A patch of protein surface rich in loops offers a binder an awkward mixture: flexible charged side chains, exposed backbone, and small nonpolar footholds of proline and valine. The binder has to cover the footholds while compensating polar groups for the water they lose. That was the problem facing a nanobody against an EfeO-type cupredoxin-like domain-containing protein from Alphaproteobacteria. All structures, gains, losses and ties described here were computed, not measured.

The target: MGWSRIRILAVCGAAAAQLIASGPVEAKDEQIFQLNIKGNGVPSHQRTIRVTRGDAASIEAQADRPIVLHVHGLKIELEVKPGVPTRVRIPTRATGRFRVELHERGAAAKADHHGAPLAFVEIMPK

The starting nanobody: EVQLVESGGGLVQAGGSLRLSCVASGISFLSPTMAWYRQPPGNERDWVATIYRDETYYADSVKGRFTVSRDNAKNTLYLQMNSLEPEDTATYYCWDFTRNIWGQGTLVTVSS

Predicted complex (target, then binder):
């Protein structure tokens, strides 16, 4: 949101770094991406999860209440208990930009309803 | 300003019990989600237990031995630790996830 206005940075580096916001949490061969969910949002540096096709990567989510994460197009549906770190593998065989959506616990998740997405997963070609 | 202060740590023999307290100041009541973490010497901070309203959640390593509870009238979160083992030795931290506030920690040492 706010960073789209600094397109003047269309220069380099910093803008790209912004889009790769949070960086992976340390793990030997697997990249682990944090999603710290408060209310209906995550910190801005966690809003874009960027991985290369074929890489081993996971999301580790924590939330302030019981929720379900849904990543459209990657068949991810993750039940997150409040304050409990919960991990799910990102399938990285297909490239694309996939919406991460948040649903309340117990909601039937097939929402084609549009809320602002919580975050995005971007799987880049090699 | 909201502050969390843990207390109740100390030295205890294996098999013993301790009760930790975390008192919140600067607010009228605790957040619905409060958690305990611990950091063993030389290691990263690990999740121990969470309370969300009346629901409780525990790490596998402490299930059946530890109980998280709270007293909202006292703005206090508790961790009752029973059947303590040397591997439970750590600094224990109270965490308010919503406010992203940590206490300063209380050291628990379990001797064999």
């Amino acid at each position: 949101m706010g960073w789209s206005r600094i397109r003047i940075l269309a220069v380099c580096g910093a803008a790209a770094a912004q889009l790769i916001a949070s960086g992976p949490v340390e793990a030997k061969d697997e990249q682990i991406f944090q999603l710290n969910i408060k209310g209906n949002g995550v910190p801005s540096h966690q809003r874009t999860i960027r991985v290369t096709r074929g890489d081993a990567a996971s999301i580790e989510a924590q939330a302030d209440r019981p929720i379900v994460l849904h990543v459209h197009g990657l068949k991810i549906e993750l039940e997150v208990k409040p304050g409990v770190p919960t991990r799910v593998r990102i399938p990285t065989r297909a490239t694309g930009r996939f919406r991460v959506e948040l649903h309340e616990r117990g909601a039937a998740a097939k929402a084609d309803h549009h809320g602002a997405p919580l975050a995005f997963v971007e799987i880049m070609p090699k | 300003e909201v502050q969390l202060v843990e207390s109740g740590g100390g030295l205890v023999q294996a098999g013993g019990s301790l009760r930790l307290s975390c008192v919140a100041s600067g607010i009228s009541f605790l957040s619905p989600t409060m958690a305990w973490y611990r950091q063993p010497p030389g290691n990263e901070r690990d999740w121990v237990a969470t309370i969300y309203r009346d629901e409780t959640y525990y790490a596998d390593s402490v299930k059946g031995r530890f109980t998280v509870s709270r007293d909202n009238a006292k703005n206090t979160l508790y961790l009752q630790m029973n059947s303590l083992e040397p591997e439970d030795t750590a600094t224990y931290y109270c965490w308010d996830f919503t406010r992203n506030i940590w206490g300063q920690g209380t050291l628990v040492t379990v001797s064999s």

Numbering runs sequentially along each chain rather than by an antibody scheme. Every swap was in the binder.

## Mutant 1: Four swaps in CDR1

Phe29, Thr33 and Met34 each went to Ile, and Pro32 to Ser. Only Thr33 had steady contacts, hydrogen-bonding to the target's Asp64 backbone and resting against its Pro82. The mutant was predicted to bind far less tightly than the start. No reliable pose emerged. Losing the threonine hydroxyl was a plausible cause, though not one tested alone here.

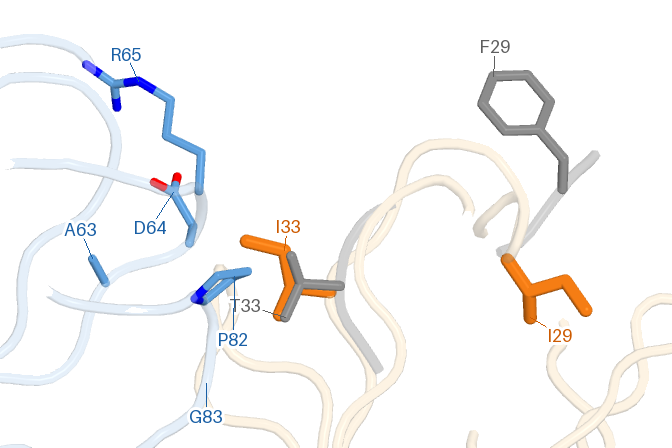
Thr33 to Ile and Phe29 to Ile are shown with target Asp64 and Pro82, with old side chains gray, new ones orange and target residues blue. Dashes in these pictures mark polar contacts in a single prediction; some don't hold up in repeat predictions, and the text doesn't count them.

## Mutant 2: Positions 33, 52 and 57

Thr33 to Ser came with Tyr52 to Arg and Tyr57 to Met. In CDR2, Tyr52 had covered target Arg65, Pro66 and Pro82, and Tyr57 target Lys81, Pro82 and Val84. Modeling suggested a large loss of affinity relative to the start. The binder could not be placed with confidence, perhaps partly because two rings were gone and a positive charge had appeared near target Arg65.

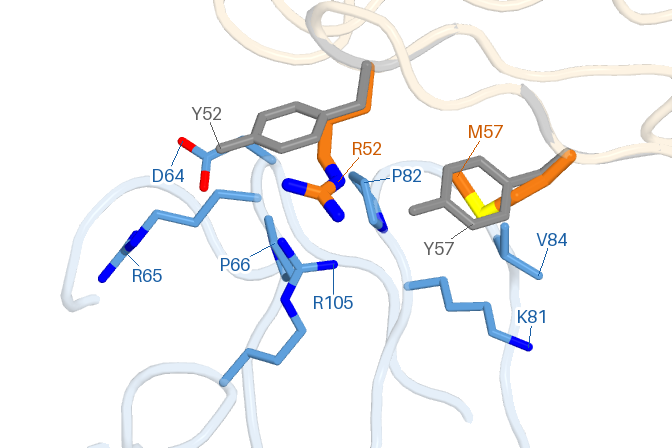
Tyr52 to Arg and Tyr57 to Met are shown with target Arg65, Pro82 and Val84.

## Mutant 3: CDR1 and position 98

Pro32 to Ser, Thr33 to Ile and Met34 to Ile recurred, now with Thr98 to Gly. Thr98, in CDR3, had only grazed target Lys38 and Asp64. Against the start, the computed verdict was strongly destabilizing for binding. With no dependable pose, the missing Thr33 hydrogen bond remained only a suspect.

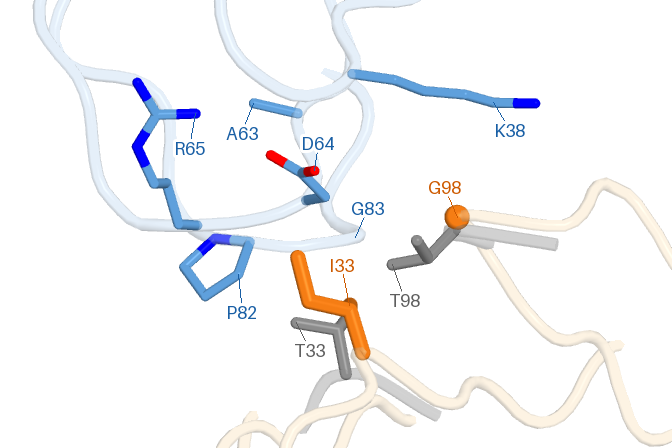
Thr33 to Ile and Thr98 to Gly are shown with target Lys38, Asp64 and Pro82.

## Mutant 4: Position 50

Thr50 to Ala changed a CDR2 residue that lay against target Gly83 and hydrogen-bonded to its backbone. This mutant was predicted to bind far more tightly and became the best design so far. Ala50 kept the contact without the bond. A smaller side chain probably let that target loop settle more comfortably, and fit can outweigh a hydrogen bond.

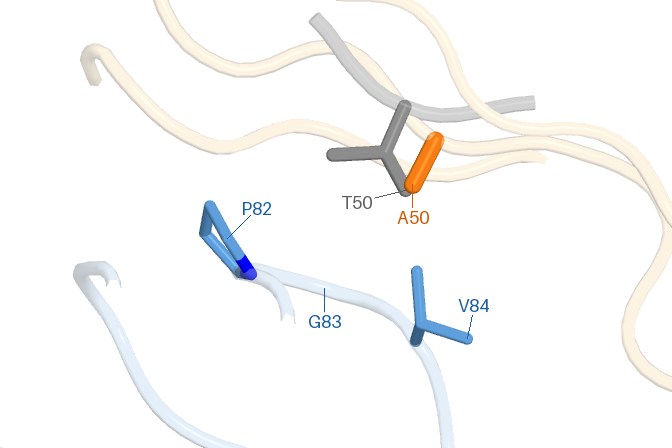
Thr50 to Ala is shown with target Gly83.

## Mutant 5: Positions 35, 52 and 98

Ala35 to Val, Tyr52 to Asp and Thr98 to Tyr were made on the Ala50 design. Ala35 had brushed target Gly83, Tyr52 had covered the arginine and prolines, and Thr98 now had a backbone hydrogen bond to target Lys38. Modeling suggested that the binder lost affinity. Tyr98 added contact with target Lys38, but Asp52 reached only target Pro82, and binder Thr33 lost its contacts. Removing the ring at 52 may have outweighed any gain.

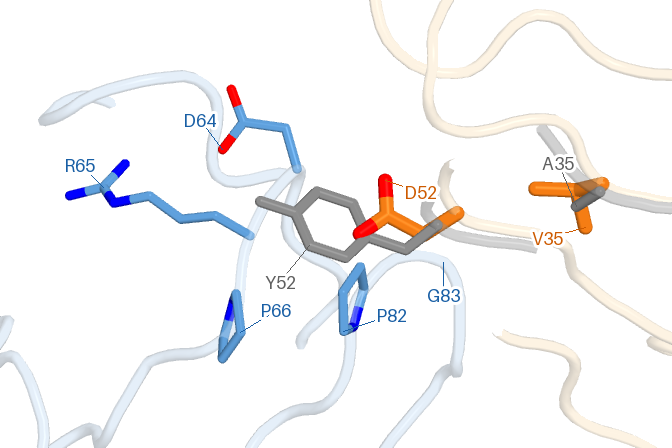
Tyr52 to Asp and Ala35 to Val are shown with target Arg65, Pro66 and Gly83.

## Mutant 6: Tryptophan at 52

Tyr52 to Trp enlarged the ring lying over target Arg65, Pro66 and Pro82. The computed verdict was about neutral, and the swap was not kept. Trp52 held those contacts and added a hydrogen bond to the target's Asp64 backbone, which perhaps only repaid the cost of displacing water.

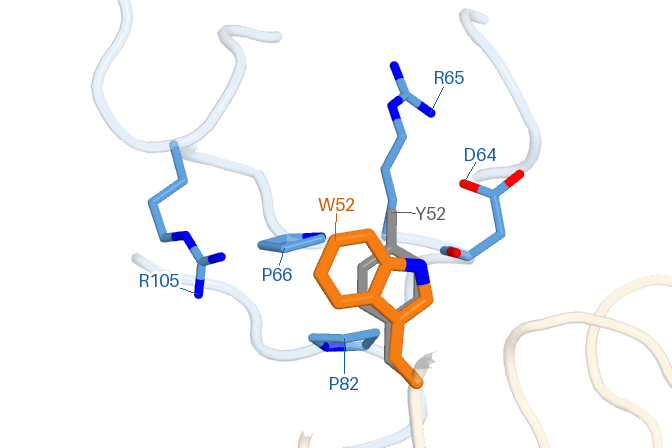
Tyr52 to Trp is shown with target Asp64, Arg65, Pro66 and Pro82.

## Mutant 7: Tyrosine at 33

Thr33 to Tyr replaced the residue bridging target Asp64 and Pro82. Predicted binding was far weaker than for the best design so far. No trustworthy pose was found. Tyrosine was probably too bulky, and carried its hydroxyl too far out.

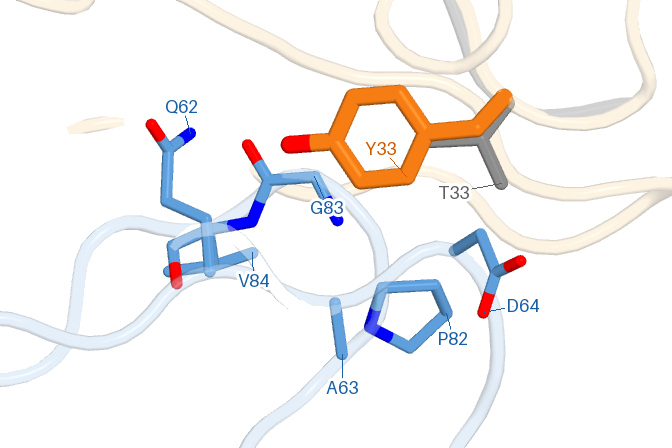
Thr33 to Tyr is shown with target Asp64 and Pro82.

## Mutant 8: Phenylalanine at 98

Thr98 to Phe altered a residue that held target Lys38 through a backbone hydrogen bond. Modeling suggested that the binder roughly retained its affinity, so Thr98 stayed. Phe98 preserved the bond and leaned on target Lys38 and Asp64, but the extra contact brought no clear benefit.

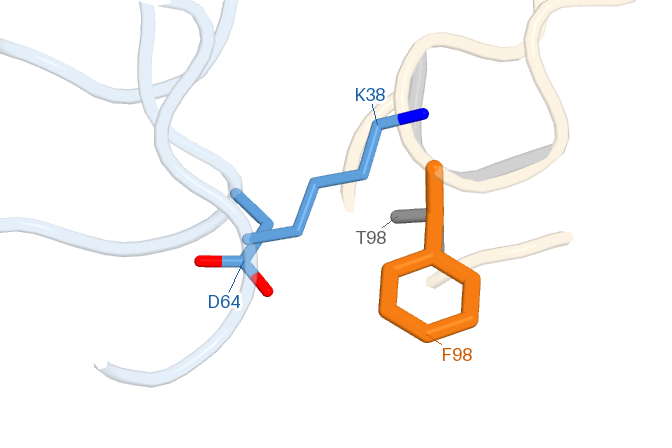
Thr98 to Phe is shown with target Lys38 and Asp64.

## Mutant 9: Glycine at 97

Phe97 to Gly changed a CDR3 residue that spanned target Asn36 through Lys38 and Gln62 through Asp64, its backbone also bonding to that lysine. The computed verdict was strongly destabilizing. Gly97 scarcely reached target Asp64, and the binder shifted. Its framework residues Tyr37 and Trp47 lost their hydrogen bonds to target Gln62 and Gly83 respectively, with Tyr37 bonding to the glycine instead. The ring apparently anchored the whole pose.

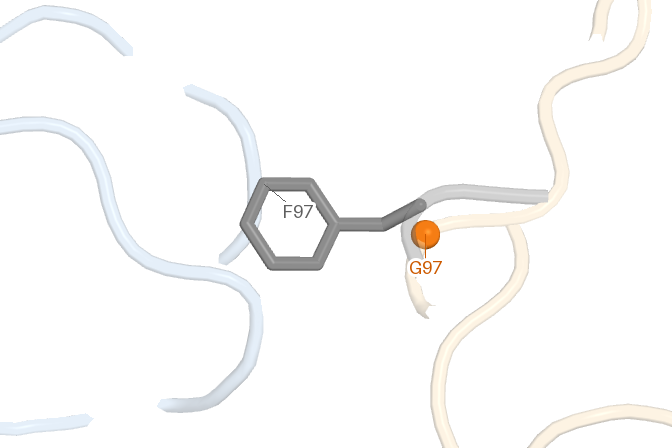
Phe97 to Gly is shown in close-up.

## Mutant 10: Serine at 33

Thr33 to Ser removed one methyl group from the residue touching target Asp64 and Pro82. The mutant was predicted to bind far less tightly than the best design so far, and its pose was uncertain. A hydroxyl alone seemed insufficient: the methyl may both meet the proline and orient the hydrogen bond.

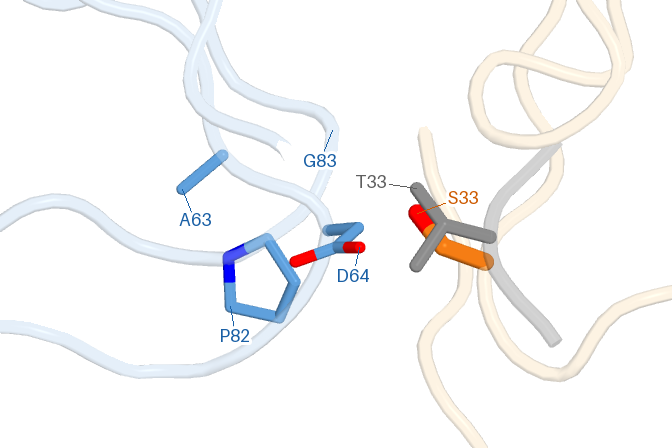
Thr33 to Ser is shown with target Asp64 and Pro82.

## Mutant 11: Positions 28, 52 and 57

Ser28 to Thr and Tyr57 to Asn accompanied Tyr52 to Trp. Ser28 had no lasting contact, while the two tyrosines shared target Pro82. Modeling suggested a gain in affinity, and all three swaps were carried forward. Trp52 kept its predecessor's contacts, Asn57 touched only target Lys81 and Val84, and binder Glu55 now met target Pro82. Since Trp52 alone had been neutral, the gain presumably needed the other swaps or the combination.

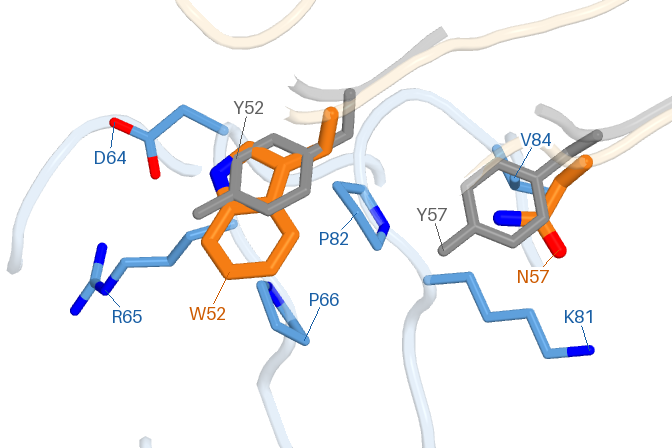
Tyr52 to Trp and Tyr57 to Asn are shown with target Arg65, Lys81, Pro82 and Val84.

## Mutant 12: Positions 29, 32, 34 and 98

The swaps were Phe29 to Val, Pro32 to Ser, Met34 to Ile and Thr98 to Trp. Only Thr98 had a steady partner, target Lys38. The computed verdict was stabilizing, making this the best design so far. Trp98 kept the backbone bond and spread over target Lys38, Gly39 and Asp64. Binder Trp52 gained a hydrogen bond to the target's Asp64 backbone, while binder Phe97 lost its bond to target Lys38. The broad indole may have helped, but so may a reshaped CDR1.

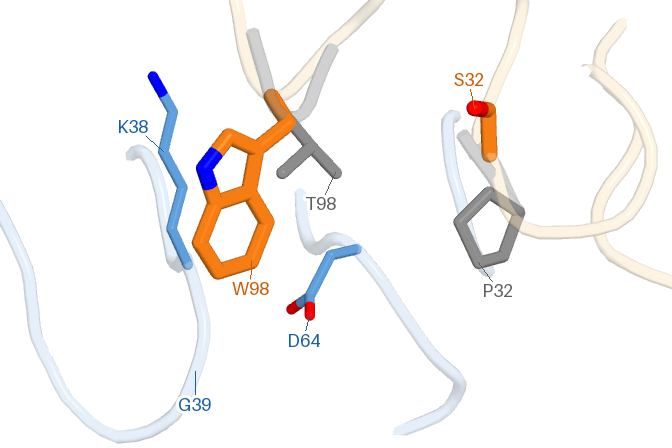
Thr98 to Trp and Pro32 to Ser are shown with target Lys38, Gly39 and Asp64.

## Mutant 13: Isoleucine at 33

Thr33 to Ile was now tried alone, at a residue touching target Asp64 and Pro82 and bonding to the former's backbone. The mutant was predicted to bind far less tightly. Ile33 touched both residues but could not hydrogen-bond, and binder Trp52 and Glu55 also lost contacts. A branched shape apparently could not replace the hydroxyl.

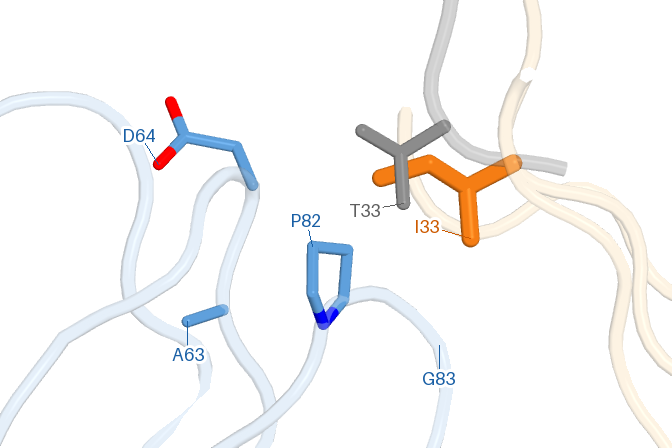
Thr33 to Ile is shown with target Asp64 and Pro82.

## Mutant 14: Glutamine at 52

Trp52 to Gln replaced the ring that bonded to target Asp64 and covered target Arg65, Pro66 and Pro82. Modeling suggested that the binder lost affinity. Like aspartate earlier, Gln52 reached only target Pro82, suggesting that the prolines and the arginine's long side chain suited a broad aromatic face.

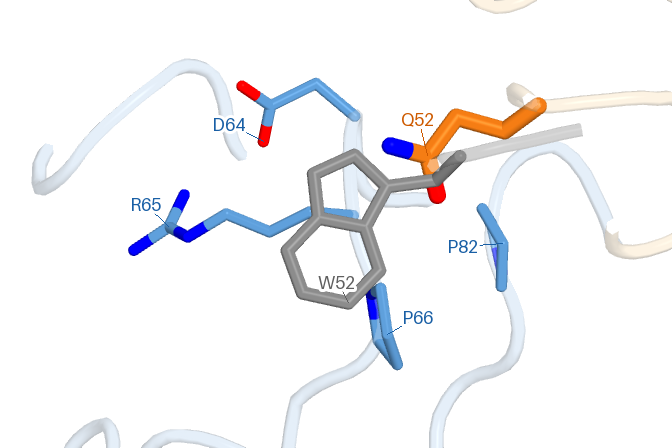
Trp52 to Gln is shown with target Arg65, Pro66 and Pro82.

## Mutant 15: Positions 50, 97 and 98

Ala50 to Leu, beside target Gly83, joined Phe97 to Tyr and Trp98 to Met, at the rings sharing target Lys38 and Asp64. The computed verdict was strongly destabilizing, with no convincing pose. Crowding by leucine would fit the earlier preference for alanine, but either CDR3 swap could have contributed.

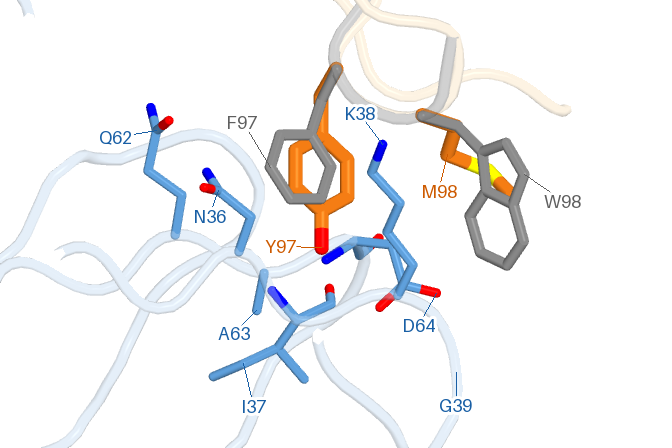
Phe97 to Tyr and Trp98 to Met are shown with target Lys38, Gln62 and Asp64.

## Mutant 16: Positions 28, 50, 52 and 98

Thr28 to Asp came with Ala50 to Thr, Trp52 to Tyr and Trp98 to Ser. Thr28 had no regular partner, Ala50 met target Gly83, and both tryptophans reached target Asp64. The mutant was predicted to bind far less tightly than the best design so far, and could not be reliably placed. Restored bulk at 50 and the missing ring at 98 were plausible causes.

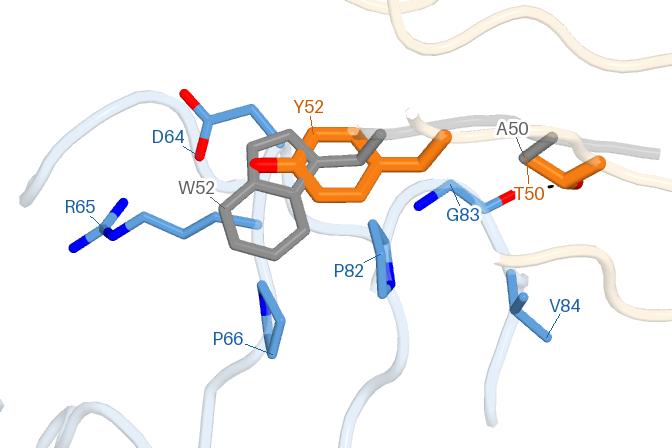
Trp52 to Tyr and Ala50 to Thr are shown with target Asp64, Pro82 and Gly83.

## Mutant 17: Alanine at 33

Thr33 to Ala shortened the side chain between target Asp64 and Pro82. Modeling suggested a large loss of affinity. Ala33 retained only the proline contact, while binder Glu55 and Trp98 left target Pro82 and Gly39 respectively. Threonine seemed to help seat other parts of the interface.

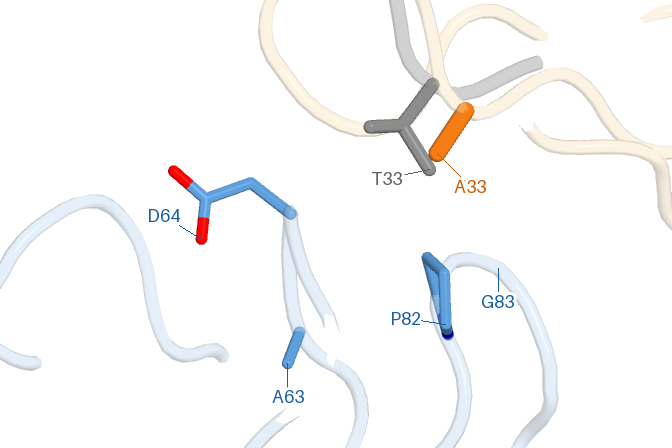
Thr33 to Ala is shown with target Asp64 and Pro82.

## What the predictions favored

Mutant 12 was the overall best, with a confidently modeled interface and far better predicted binding than the start. It carried Thr28, Val29, Ser32, Ile34, Ala50, Trp52, Asn57 and Trp98.

Its sequence: EVQLVESGGGLVQAGGSLRLSCVASGITVLSSTIAWYRQPPGNERDWVAAIWRDETNYADSVKGRFTVSRDNAKNTLYLQMNSLEPEDTATYYCWDFWRNIWGQGTLVTVSS

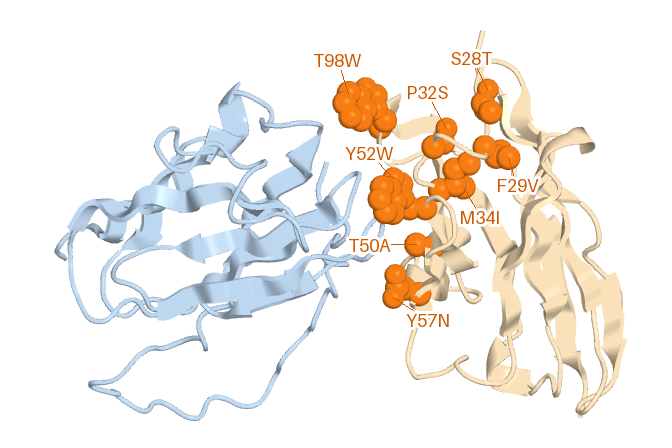
The final complex is shown with the target pale blue, the binder pale orange and the changed side chains as orange spheres.

The predictions favored a binder built around Thr33, offering both hydroxyl and methyl beside target Asp64 and Pro82, and Phe97, laying a ring across the target's strands. They preferred small alanine at 50 against target Gly83, and an aromatic at 52 over the arginine and prolines. Position 98 accepted large rings and position 57 could do without one, though Trp98 and Asn57 improved predicted binding only alongside other swaps. Hydrogen bonds from binder Tyr37 and Trp47, binder Trp95 against target Gln62, and a salt bridge from binder Glu55 to target Arg105 completed the interface, but these residues were never varied. The modeling argued against replacing Thr33, removing the ring at 97, adding bulk at 50, or putting a smaller polar side chain at 52.